# Exploring Minibinder Mutations Against a SnoaL-like Protein

The target is a SnoaL-like domain-containing protein from Actinomycetes.

Target sequence: MDISSSHRAIENLIAAYAVHVDSGDFGAVGALLADALFVGSGAPVRGREAVEAMFQDTLITYDDGTPRTKHVTTSTVIDIAADSTHATARSYFTVLQALPDLPLQPIAAGRYQDRFEYRGQRWHFTERHVHVDLVGNMTHHLRN

Starting binder: GSRRPPSPGAVMIGIVLDALERQLLARHGPEAQREIERLIAEAKELAALAPKDEAARKRFREVFDRLYPFLYDR

The predicted pose of the binder on its target:
Amino acid sequence: MDISSSHRAIENLIAAYAVHVDSGDFGAVGALLADALFVGSGAPVRGREAVEAMFQDTLITYDDGTPRTKHVTTSTVIDIAADSTHATARSYFTVLQALPDLPLQPIAAGRYQDRFEYRGQRWHFTERHVHVDLVGNMTHHLRN
Amino acid sequence: GSRRPPSPGAVMIGIVLDALERQLLARHGPEAQREIERLIAEAKELAALAPKDEAARKRFREVFDRLYPFLYDR
């Protein structure tokens, strides 16, 4: 477990979130954040089942089982603590969406502030804080 | 397994509504601002209701759709 391998593992965790959400695999998102605090507006969400339900109840999924989005994560800064057991990351995200009657467009952009812990020989999310800074047409992404 | 927690929609929908409100209020004058604030408050209230409340879900969509044109109108 060297610093380079830890950076790669944390990068993969960050990437996995986007892949799972865009695949409509909200069970996988729940598993990824099972030990983490998901922070947005109001009370935070904790636990595998609670996180899965949050995505299922909030996001529109289409005939292919996906939200028809691409979450693009960029400008990632990872800081691994000197003890090599704690880490933080900061990144930007942009959500792109396209539908049959809606050309490709950005629908939201913002920031992630993430915390990680090394336990059981693996890195895990312990927190993901989502900040939405810029909003476009979200009417085809949020149910209700 | 554990029981499903309280309405999670407020977490994600709330951060979107907060950002949308900031963007819209910056672009519009007092009359539109009152309508925007009213629609945002209603959307937040509807988002906090149980996911199985179909009337609330339908009304949320109507309210959220009414907010969208303000991104383009002045």

All structures and binding effects here are predictions, so experiments could tell a different story.

## P5E and F64Y

If we introduce P5E and F64Y, does binding go down?

Result: Yes, predicted binding drops, and the starting design remains the incumbent, our best so far.

Loop position 5 makes no lasting contact either way. In helix 3, F64 touches target M138, T139 and L142, while tyrosine keeps only T139. Its hydroxyl may suit this greasy patch poorly, though P5E could also contribute.

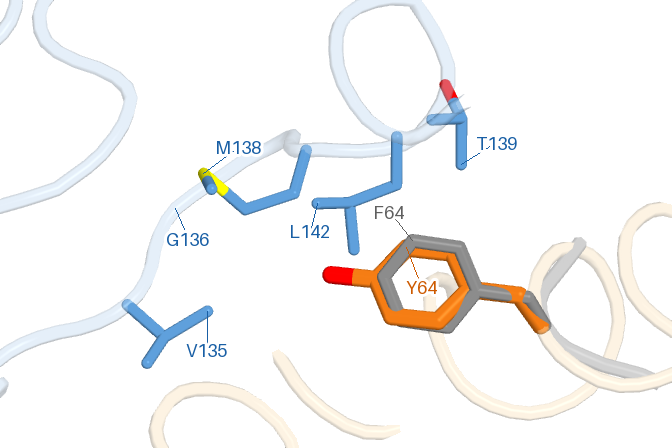
F64Y, with the old side chain gray, the new one orange, and target residues including M138, T139 and L142 blue. Dashes in these pictures mark polar contacts in a single prediction; the description keeps to bonds found in a majority of the models.

## P5K and F64V

What happens when the binder carries P5K and F64V?

Result: Predicted binding deteriorates sharply.

This variant cannot be placed reliably on the target, so its contacts are unknown. Valine is short and a weak helix former, which may matter at 64, but the loop mutation is not excluded.

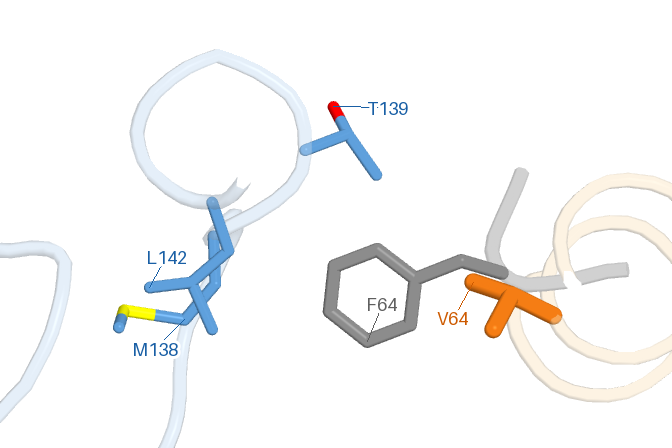
F64V beside target M138, T139 and L142.

## P8L and V16L

Do P8L and V16L leave the target more firmly bound?

Result: No, far less firmly, according to the prediction.

In the incumbent's helix 1, P8 meets target M54, and V16 meets M138 and L142. No dependable bound arrangement emerges for the variant. Losing the rigid proline may disturb the start of the helix.

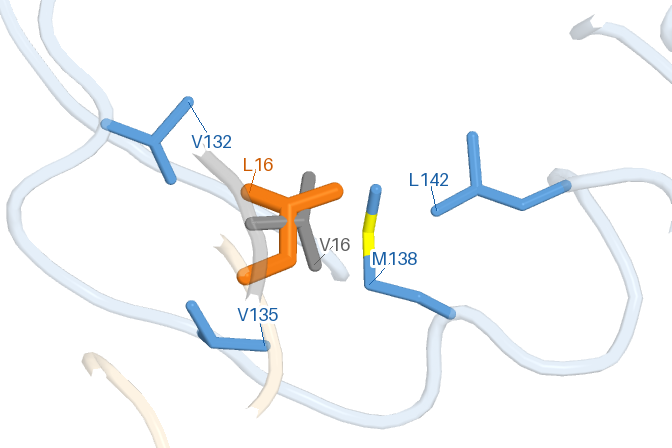
V16L among target V132, V135, M138 and L142.

## M12L and I15M

Would the binder hold on more firmly with M12L and I15M?

Result: Yes, the modelled grip is firmer, and both mutations carry forward.

In helix 1, L12 keeps target M54, F55 and T58 while exchanging L59 for F38. M15 retains isoleucine's target partners, G40, S41, V130 and V132. Both positions stay hydrophobic, so a better fit of shape at either may explain the gain.

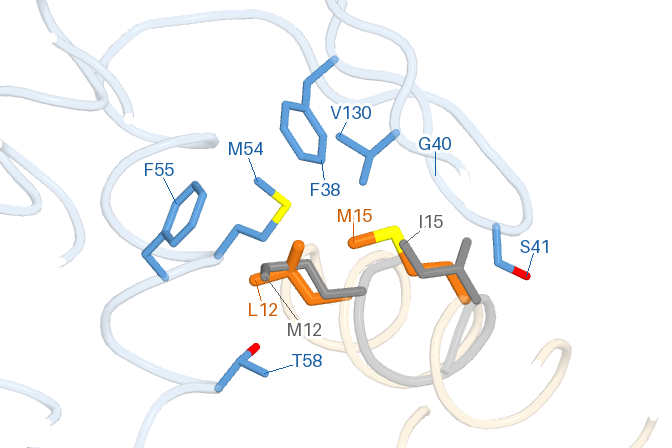
M12L and I15M with target F38, G40, S41, M54, F55, T58 and V130.

## L12V, M15H and D18S

What do L12V, M15H and D18S do to affinity?

Result: They greatly reduce predicted affinity.

There is no trustworthy complex to inspect. Plausibly, valine underfills the site of L12, histidine brings polarity to target V130 and V132, or serine misses the hydrogen bond from D18 to target S41.

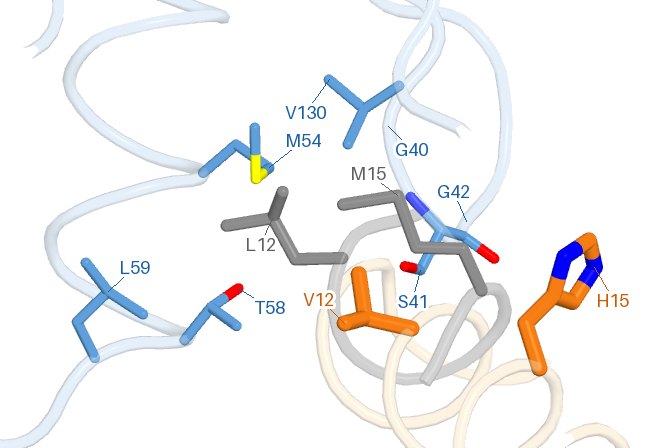
L12V and M15H near target G40, S41, M54, T58 and V130.

## V16Y, A48K and A50D

Which binds more tightly, the incumbent or the variant with V16Y, A48K and A50D?

Result: The variant is predicted to, and becomes the incumbent.

Y16 keeps valine's contacts with target M138 and L142 and also reaches V132, while binder L12 picks up target L59. Neither K48 in helix 2 nor D50 in the next loop engages the target steadily. The broad aromatic ring is a plausible contributor, although it is not tested alone.

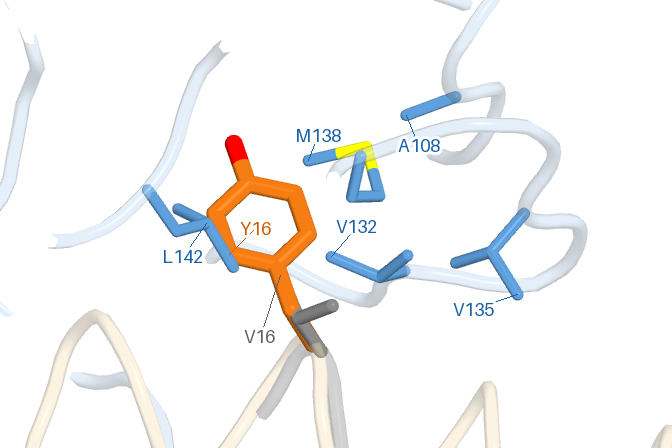
V16Y among target A108, V132, V135, M138 and L142.

## G9Y, A19L and R57K

If we add G9Y, A19L and R57K, does binding fall?

Result: Yes, computed binding falls steeply.

In helix 1, Y9 presses against target D57 and T58, where glycine only grazed the surface, and L19 reaches beyond V132 to V135. In helix 3, K57 loses arginine's hydrogen bond to target N144. The binder shifts and its P8 leaves target V45 and M54, suggesting that the extra bulk unseats helix 1.

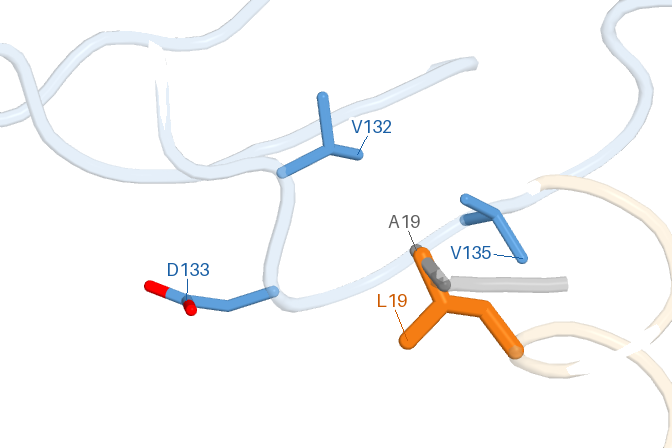
A19L beside target V132, D133 and V135.

## L46R, L49Y and F60H

How does binding respond to L46R, L49Y and F60H?

Result: It is expected to deteriorate badly.

R46 in helix 2 loses a glancing contact with target R143, which loop position 49 still brushes. In helix 3, F60 rests against R143, but histidine only skims it. The smaller, more polar ring may cover that arginine less well. Binder V11 also loses its backbone hydrogen bond with target S41.

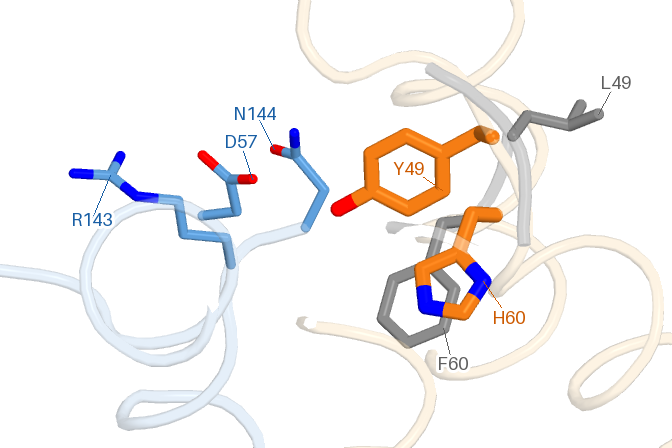
F60H and L49Y with target D57, R143 and N144.

## S7E, F60E and L71F

Is the target held more firmly with S7E, F60E and L71F?

Result: No, the predicted hold is much weaker.

Loop position 7 loses a faint contact with target D57, while F71 in helix 3 settles against target G136. E60 scarcely reaches target R143 despite their opposite charges, hinting that phenylalanine's packing is worth more here than charge pairing.

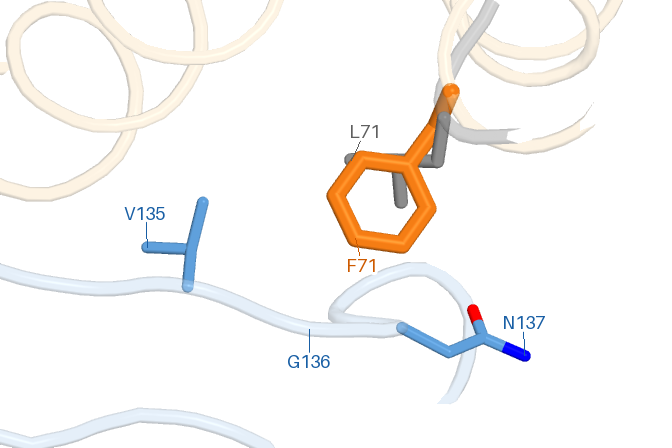
L71F beside target V135, G136 and N137.

## V11I, F64L and L71Y

Would V11I, F64L and L71Y give a firmer grip?

Result: No, the computed grip is about the same, so the incumbent stays.

In helix 1, I11 leaves target F38 and M54 for the S41 to A43 loop. L64 keeps only target T139, while Y71 hydrogen-bonds to the backbone of target V135. Gains and losses may cancel.

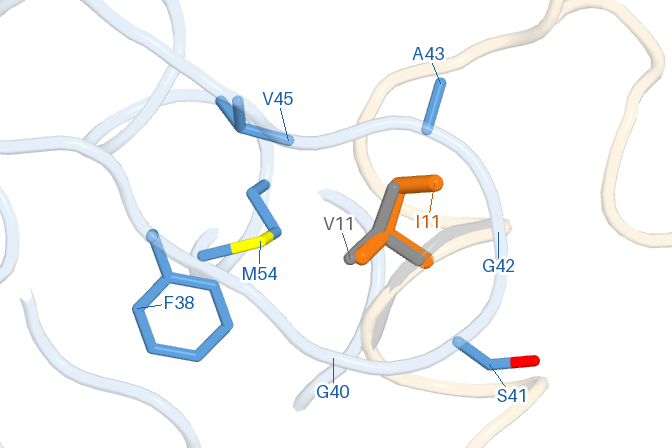
V11I among target F38, S41, G42, A43, V45 and M54.

## L12M, Y16V and Y68M

How do L12M, Y16V and Y68M affect affinity?

Result: They leave predicted affinity about level and are not kept.

M12 gives up target F38, and V16 trades V132 for V135. In helix 3, M68 loses tyrosine's hydrogen bond to target N137 but keeps T139. The contacts do not explain why these losses cost so little, and the outcome cautions against crediting earlier gains to L12 or Y16 alone.

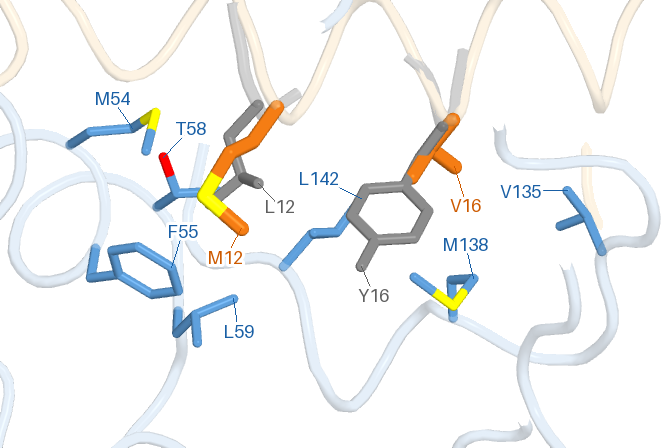
L12M and Y16V with target M54, F55, T58, L59, V135, M138 and L142.

## I13A, F64L and L71F

Compare the variant carrying I13A, F64L and L71F with the incumbent: which binds more tightly?

Result: The variant does in the prediction, and all three mutations carry forward.

A13 in helix 1 eases away from target T58, L64 releases target M138 and L142, and F71 lies against target G136, which leucine only brushed. Binder F60 now reaches target L142, and Y68 exchanges its hydrogen bond to target N137 for one to the G136 backbone. Helix 3 may sit better overall. F64L and L71F each appeared earlier in variants that brought no gain, so their companions probably matter.

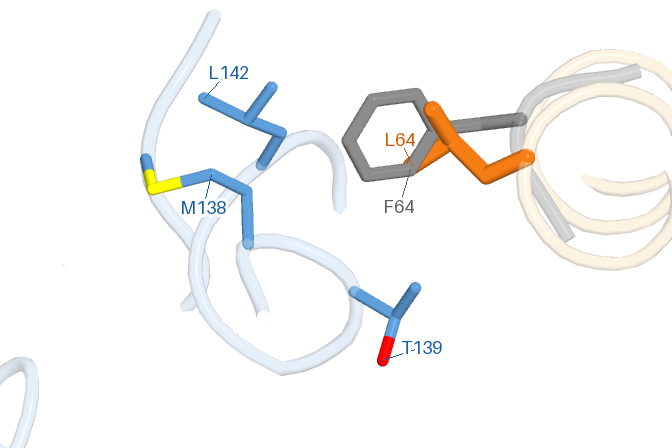
F64L beside target M138, T139 and L142.

## P8Y, V11T and R61Q

Does binding go down with P8Y, V11T and R61Q?

Result: Yes, modelled binding drops a long way.

Y8 trades target A53 and M54 for A50. T11 keeps valine's contacts and adds a hydrogen bond to target A43, while Q61 in helix 3 loses arginine's bond to the target T139 backbone. Binder S7 and G9 also lose their hydrogen bonds, suggesting a poorer fit where helix 1 begins.

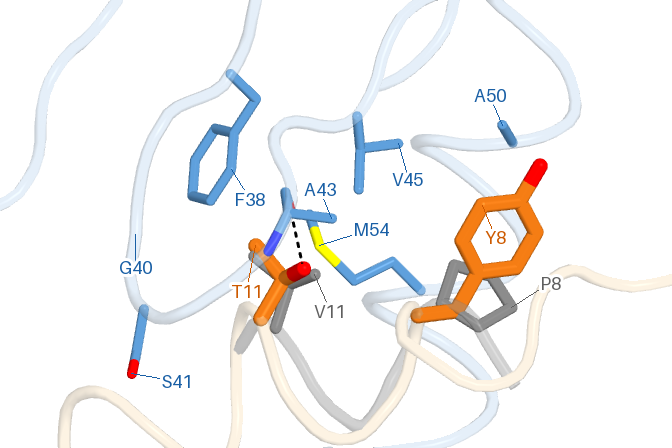
V11T and P8Y near target F38, S41, A43, V45, A50 and M54.

## P8W, L12V and Y68R

What becomes of binding with P8W, L12V and Y68R?

Result: It is predicted to weaken greatly.

W8 loses target M54, and the shorter V12 no longer reaches F38, F55 or L59. R68 hydrogen-bonds to target T139 but gives up tyrosine's packing and its bonds to the G136 and M138 backbones. Looser packing on either helix could be responsible.

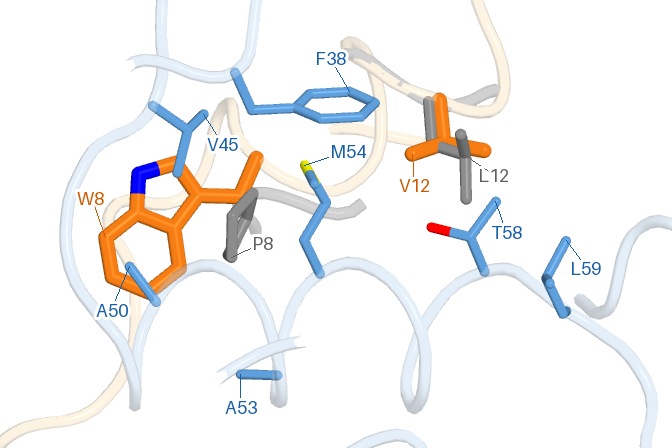
L12V and P8W with target F38, V45, A50, M54, T58 and L59.

## F60E and R61L

Do F60E and R61L secure the target more firmly?

Result: No, the expected hold is far weaker.

The variant has no reliable placement. In the incumbent, F60 covers target L142 and R143, and R61 hydrogen-bonds to the T139 backbone. Glutamate offers little nonpolar surface and leucine's side chain cannot donate a hydrogen bond, so both interactions may suffer.

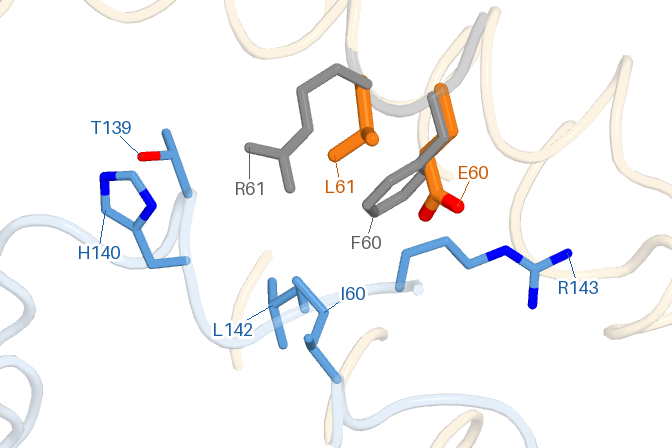
R61L and F60E, overlaid on the incumbent's pose, near target T139, L142 and R143.

## G14L and Y68Q

With G14L and Y68Q, would the binder hold on more tightly?

Result: No, it is predicted to hold much less tightly.

L14 in helix 1 leans on target S41, which glycine hardly touched, and binder V11 loses its backbone hydrogen bond there, possibly through crowding. Q68 keeps only target T139, losing tyrosine's hydrogen bonds. Either mutation could account for the decline.

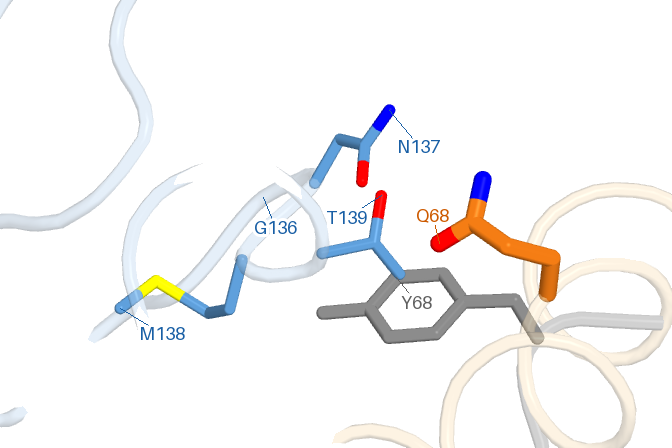
Y68Q beside target G136, N137, M138 and T139.

## The resulting design

The best design combines M12L, I13A, I15M, V16Y, A48K, A50D, F64L and L71F. It is predicted to bind far better than the start, through a confidently modelled interface.

Final binder: GSRRPPSPGAVLAGMYLDALERQLLARHGPEAQREIERLIAEAKELAKLDPKDEAARKRFREVLDRLYPFFYDR

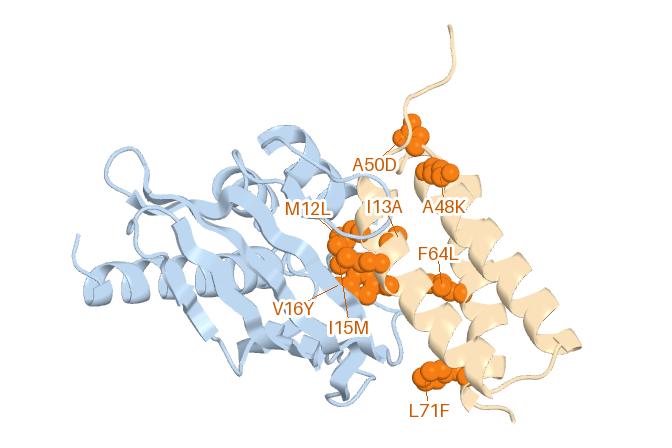
The final complex, with the target pale blue, the binder pale orange and side chains that differ from the start as orange spheres.

## What this target wants

Along binder helix 1, the predictions favor a closely fitted hydrophobic face: proline at 8, valine at 11, leucine or methionine at 12 against target M54 and F55, methionine at 15 against V130 and V132, and tyrosine or valine at 16 against M138 and L142. They also favor keeping binder positions 9, 14 and 19 small and preserving the backbone hydrogen bond from position 11 to target S41.

Helix 3 follows the target loop from G136 to N144. Here the favored binder uses F60 for packing, R61 and Y68 for hydrogen bonds to the target backbone, and leucine or phenylalanine at 64 and 71.

The predictions disfavor variants that replace P8, shorten 12 to valine, enlarge the small positions, put polar residues at 15 or 60, remove R61, or carry tyrosine or valine at 64, or arginine or glutamine at 68. Because these mutations come in combinations, each single-position preference remains an inference.